# Mutations in a nanobody designed against an EfeO-type cupredoxin-like protein

The target was an EfeO-type cupredoxin-like domain-containing protein from the Terrabacteria group.

Target sequence: MRRGLRRRTLLLGLGALVVVACQAGPPAGAPVETDRVLMPPSYRFDPPVIRVRAGTTVTWENRDHFPHTVTLLDGSADLVVQPGQSASLTFDRPGDYPYTCRFHRQAMNGRVIVVSR

Starting nanobody sequence: QVQLQESGGGLVQAGGSLRLSCVASGRITDSTWMVWFRQAPGKERKFVAAIRDEITRYAESVKGRFTISRDNAKNTVHLQMNSLKPEDTAVYYCHSFDELKEENYWGKGTQVTVSS

A model of the two together, with the target as the first chain:
Amino acid sequence: MRRGLRRRTLLLGLGALVVVACQAGPPAGAPVETDRVLMPPSYRFDPPVIRVRAGTTVTWENRDHFPHTVTLLDGSADLVVQPGQSASLTFDRPGDYPYTCRFHRQAMNGRVIVVSR
Amino acid sequence: QVQLQESGGGLVQAGGSLRLSCVASGRITDSTWMVWFRQAPGKERKFVAAIRDEITRYAESVKGRFTISRDNAKNTVHLQMNSLKPEDTAVYYCHSFDELKEENYWGKGTQVTVSS
């Protein structure tokens, strides 16, 4: 019973939808309630899926050796984050906000889920 | 469009050396990062070394043992691997990305096996 529901929820976590070249699907997975996302070595956002309330400022810290971006797929933001630096966005409106590193679109994707206060 | 082809992998005893090469089919420019990653069975792909223009970067686990270099005339990047250890056993992937063109490419990998 619970096993079947968990598997359906996780089936979108792998890259079939994410590898669509024209429109990368957002990463799937259980969201983590946090306002901090790391970019550790090897091209990832950690956690890849987060959930916050409207009005939250989310901070990305680049712990990788390369510059990365936080680029919202709706075109509303594009942050370039140098190695060792951090950058932030405030999410005021509820919604689903997939994002990518535009240097590594196929491998490096994330998602911010914003819920009402 | 860039294709990357790795070569130079193989079986070597601990303490030995190998030299990996990655030939790019497209132009490497001053904004192009050429990167070596490695992946051991059942583990995540991990950064090894990178070069862009005159800038080199290394993972701490390989500093002093590995040297990355490039030959622009041949569109080739090399990884000289000295003092090899069994924990260096992995598939080594060549990777490129360009900050200006927003493009990235991966090679198919070359196996390095270090026996004790």

Nothing here was measured; every structure and every effect on binding is a prediction.

## The CDR2 and CDR3 loops

The first variant, R57→Y/Y58→F in the binder's CDR2 (numbered sequentially along the chain), was predicted to weaken binding. It replaced a positive charge with an aromatic ring and removed the neighboring hydroxyl. Neither it nor the starting design could be placed reliably on the target, so no contact explained the loss. The starting design remained the template.

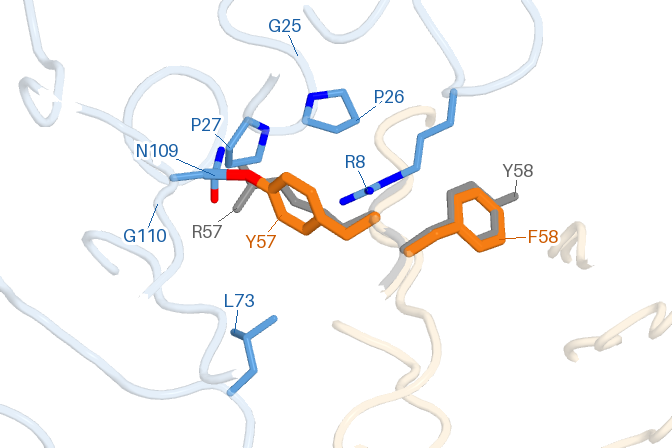
Binder R57→Y/Y58→F near target P26, P27 and L73, with the old binder overlaid on the new pose, old side chains in gray, new ones in orange and target residues in blue. These views use one predicted model apiece and draw its polar contacts as dashes; the text goes by what most predictions agree on, which may be fewer bonds.

With R57→D/E102→R, predicted affinity fell. The mutations reversed a charge in CDR2 and an opposite one in CDR3, preserving net charge while changing its distribution. The binding mode was too uncertain to identify a partner for either residue.

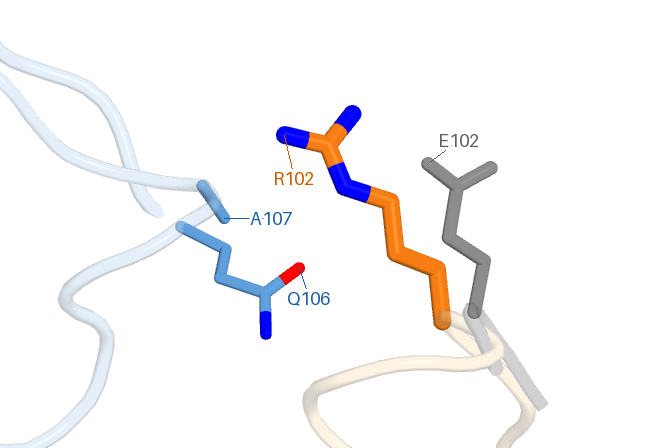
Binder E102→R beside target Q106 and A107, with the old binder superimposed on the new pose.

S31→N/D53→I/E102→G/N104→P was computed to be unfavorable. It altered all three loops and removed two acidic groups. Glycine loosens a backbone and proline restricts it, so CDR3 may have changed shape, although no dependable pose was available to show this.

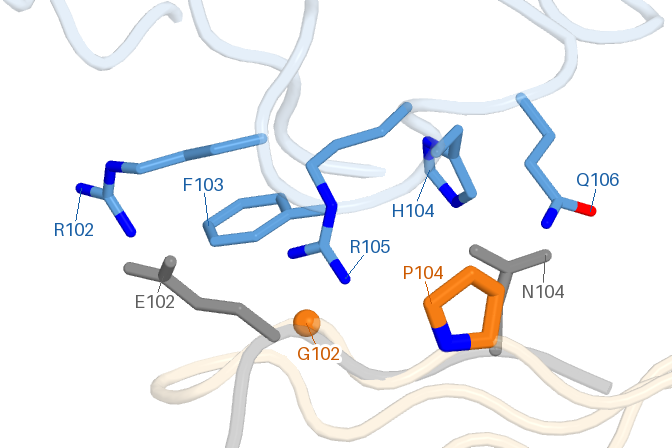
Binder E102→G/N104→P with target residues R102 through Q106.

## Aromatic side chains in the binder loops

Predicted binding was weaker for W33→Y/F97→Y. Both sites stayed aromatic, but the CDR1 ring system shrank and the CDR3 ring gained a hydroxyl. These conservative exchanges left the binder's orientation unresolved.

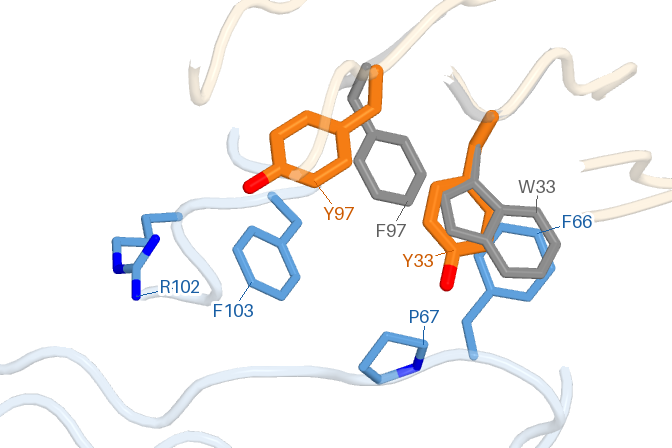
Binder W33→Y/F97→Y near target F66, P67, R102 and F103, with the old binder laid over the new pose.

W33→Y/R57→H/F97→G/E99→R also reduced predicted binding. Besides shortening the side chains at 33 and 57, it removed the ring at 97 altogether and reversed the charge at 99. Loss of hydrophobic surface was a possible cause, but no reliable contacts could be assigned.

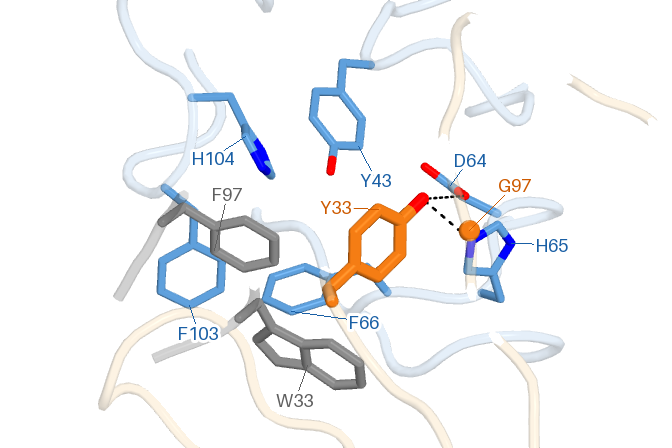
Binder W33→Y/F97→G among target Y43, H65, F66, F103 and H104.

The CDR2 pair A50→Y/R57→W was predicted to weaken binding. Large rings can bury considerable surface where they find a matching hollow, but adding them here produced no well-defined complex.

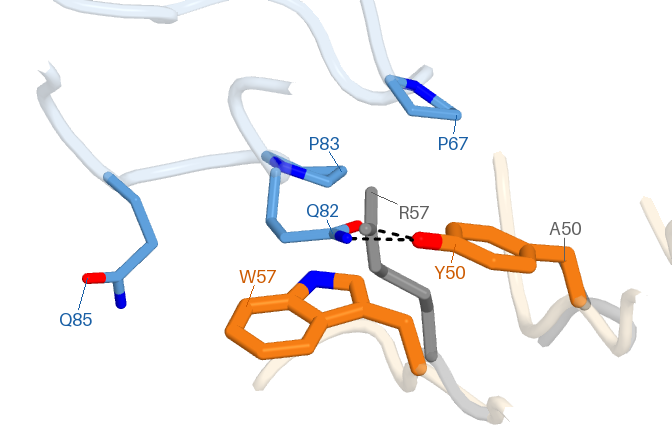
Binder A50→Y/R57→W near target P67, Q82, P83 and Q85, with the old binder aligned to the new pose.

For F97→L/E102→A, predicted affinity again fell. Leucine kept position 97 hydrophobic without its flat ring, and alanine removed a carboxylate from CDR3. The pose stayed uncertain, and the two effects could not be separated.

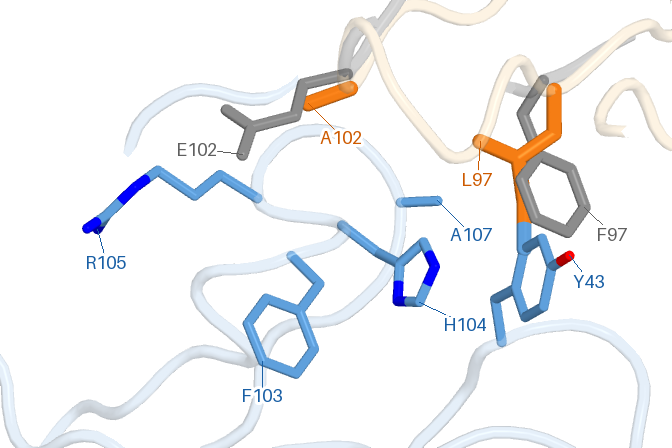
Binder F97→L/E102→A with target Y43, F103, H104 and R105, the old binder overlaid on the new pose.

W33→Y/H95→S/E102→Y/N104→T was computed to be unfavorable. Each new side chain carried a hydroxyl, and CDR3 lost a ring at 95 while gaining one at 102. No trustworthy arrangement emerged in which these groups had hydrogen-bond partners on the target.

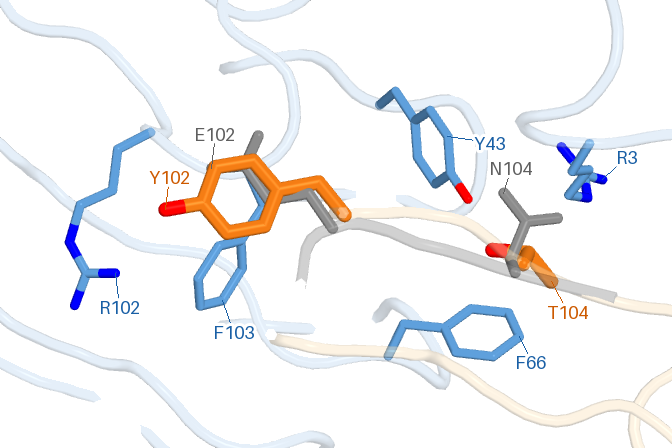
Binder E102→Y/N104→T near target Y43, F66, R102 and F103, with the old binder superimposed on the new pose.

## Binder positions 57, 97 and 104

Predicted binding was reduced by R57→Y/F97→T/E102→D/N104→Y. Aromatic bulk was added at 57 and 104 and removed at 97, while the acid at 102 was shortened. Without a settled pose, the result had no structural explanation.

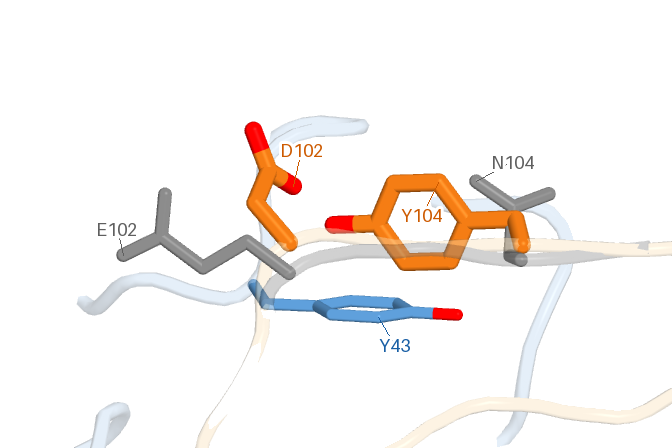
Binder E102→D/N104→Y with target Y43, the old binder laid over the new pose.

A50→G/F97→Y/E102→M/E103→K gave weaker predicted binding. Replacing adjacent glutamates made CDR3 much less acidic, while position 50 lost its methyl group and 97 became more polar. Where this binder would sit remained unclear.

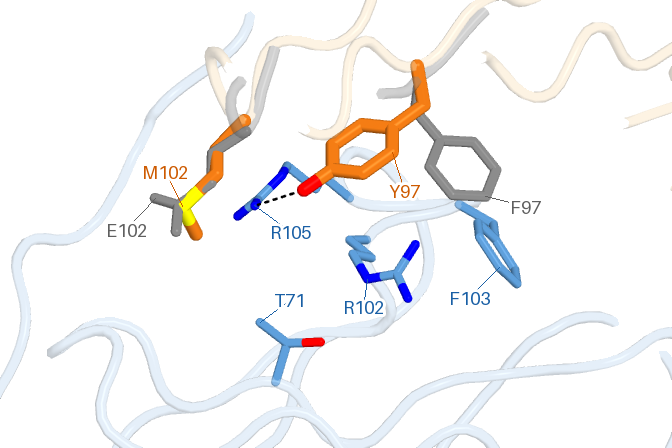
Binder F97→Y/E102→M near target T71, R102, F103 and R105, with the old binder aligned to the new pose.

With R57→Y/Y58→Q/E102→Q/N104→W, predicted affinity fell. The variant neutralized two charged residues and put a bulky indole at 104, but yielded no dependable contacts to interpret.

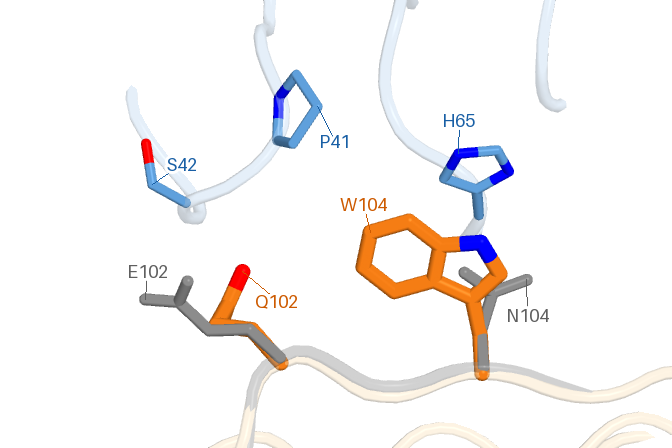
Binder E102→Q/N104→W near target P41, S42 and H65, with the old binder overlaid on the new pose.

R57→E/F97→R was predicted to weaken binding. It made position 57 acidic and exchanged a hydrophobic ring for a charged group that is costly to bury. The pose was again unresolved, and the starting design was still the template.

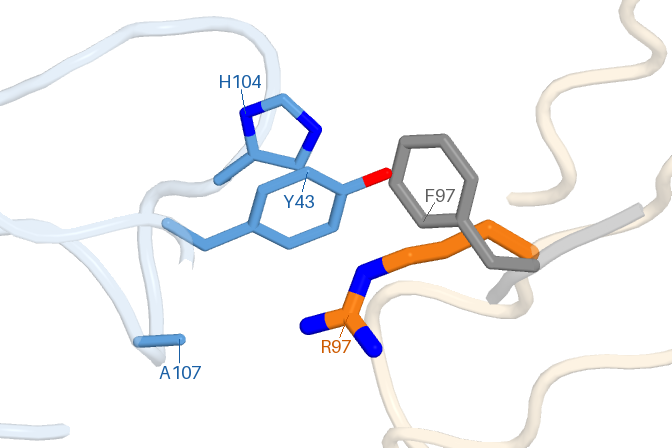
Binder F97→R with target Y43, H104 and A107, the old binder superimposed on the new pose.

For S31→N/R57→K/K101→R/N104→S, predicted affinity rose sharply, and this variant became the template. The binder now adopted a defined pose, in which K57 lay against target H65 and S104 grazed target F103 and H104. Binder N31 and R101 made no persistent contact with the target. A small serine may have let CDR3 approach the target's rings, and lysine may have fitted beside target H65 more easily than arginine's broad guanidinium group. However, no mutation was tested alone, and S31→N had already appeared in an unfavorable combination, so the gain belonged to the set.

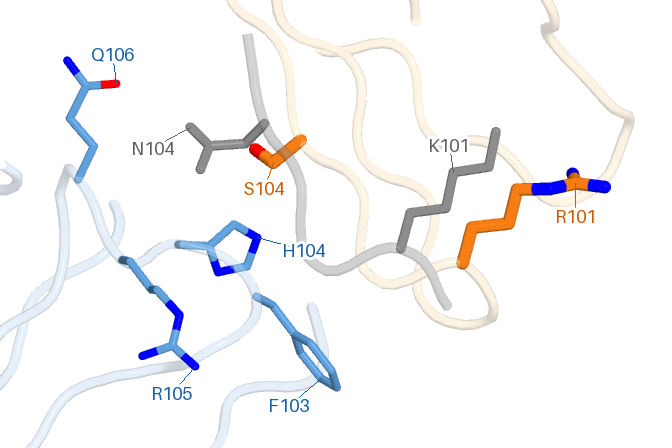
Binder K101→R/N104→S with target F103, H104, R105 and Q106.

## Binder position 102 and the CDR2 surface

Y58→A/E102→A left predicted binding essentially unchanged and was not retained. Position 58 had no stable target contact as either tyrosine or alanine. Binder E102 had formed a salt bridge with target R102 and rested against target F103; alanine kept only the latter contact. The salt bridge thus appeared to contribute little, as is common for ion pairs exposed to water, although compensation between the mutations could not be excluded.

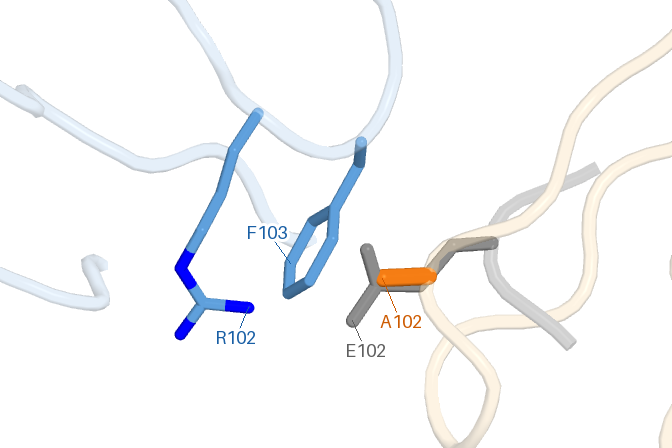
Binder E102→A beside target R102 and F103.

I55→K/E102→A was predicted to strengthen binding, and both mutations entered the template. Alanine again gave up the salt bridge to target R102 while staying against target F103. Neither isoleucine nor lysine at 55 engaged the target consistently, but binder framework residue R45 gained a backbone hydrogen bond to target R44. Comparison with the preceding variant suggested an indirect contribution from K55, perhaps because lysine suits an exposed site better than isoleucine. The two variants also differed at 58, however, so that inference was tentative.

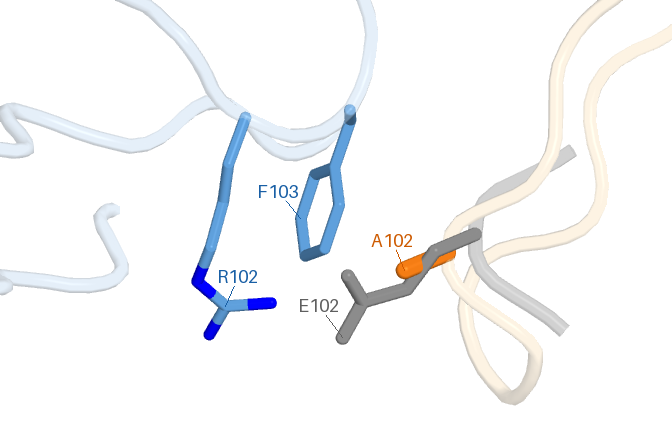
Binder position 102 before and after E102→A, with target R102 and F103.

Predicted binding was far weaker with K57→R/F97→L/A102→E/S104→N, which was discarded. In the template, F97 nestled among target F66, P67, F103 and H104, and S104 hydrogen-bonded to the backbone of target F103. Binder A102 also touched that phenylalanine, while K57 only brushed target H65. The variant restored three starting residues, removed the ring at 97 and could no longer be placed reliably. Leucine may have filled the ring-lined site poorly, and asparagine may have been too long for serine's hydrogen bond. E102 had been compatible with a defined pose earlier, making it an unlikely sole cause.

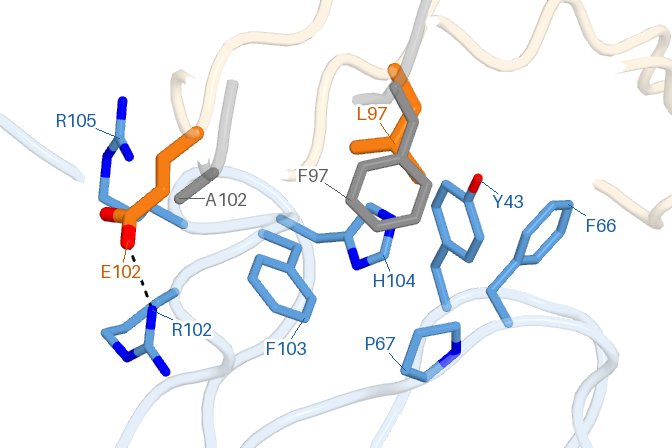
Binder F97→L/A102→E among target Y43, F66, P67, R102, F103 and H104.

D53→V/Y58→A was computed to be strongly unfavorable, so the template was kept. Neither CDR2 position held a lasting target contact before or after mutation, leaving the drop unexplained by contacts. Y58→A had been tolerated alongside E102→A on an earlier template, whereas D53→I had also occurred in an unfavorable variant. Aspartate at 53 may therefore have supported the loop's shape, although no variant isolated it.

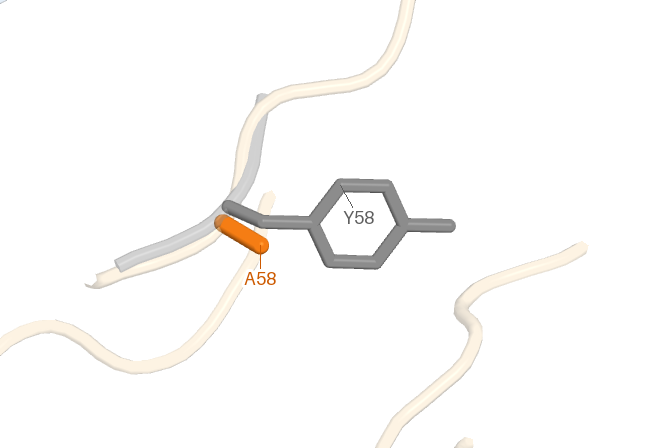
Binder Y58→A, with no target residue near enough to be drawn.

## The whole interface

The best design carried S31→N/I55→K/R57→K/K101→R/E102→A/N104→S. Its predicted binding was far stronger than that of the starting design, and its interface was modelled with moderate confidence.

Final nanobody sequence: QVQLQESGGGLVQAGGSLRLSCVASGRITDNTWMVWFRQAPGKERKFVAAIRDEKTKYAESVKGRFTISRDNAKNTVHLQMNSLKPEDTAVYYCHSFDELRAESYWGKGTQVTVSS

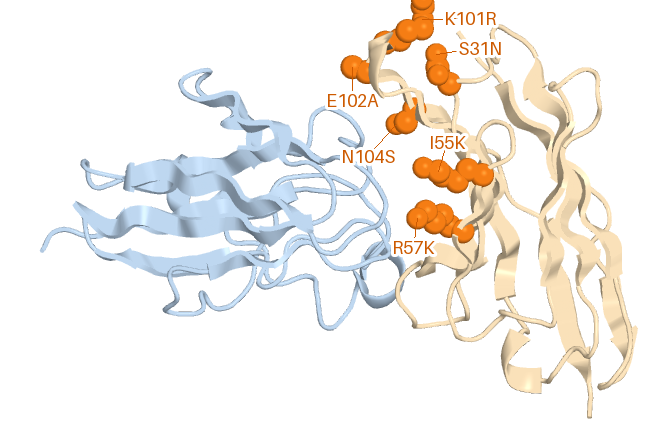
The final complex, with the target in pale blue, the binder in pale orange and side chains that differ from the start as orange spheres.

The predictions favored a largely aromatic binder surface against the target's ring-rich loops, built mostly from residues present at the start. Binder W33, V35, F47, A50 and F97 surrounded target F66, with F97 also reaching target P67, F103 and H104. Binder F37, H95 and W106 met target Y43, to which H95 also hydrogen-bonded. Among the polar contacts, binder E44 formed a salt bridge with target R44, and binder E99 hydrogen-bonded to target Q82. Backbone hydrogen bonds linked binder R45 to target R44 and binder F47 to target S42. The framework residues were never mutated, so their importance rested on the modelled structure alone.

In the loops, the favored combination kept tryptophan at 33, alanine at 50, histidine at 95, phenylalanine at 97 and glutamate at 99. It added a small hydrogen-bonding serine at 104 and lysines at 55 and 57, while alanine sufficed at 102. The predictions disfavored variants that replaced F97 or W33, put proline or a larger side chain in place of serine at 104, or made position 53 hydrophobic. Because every variant combined mutations, these preferences applied more securely to combinations than to any single residue.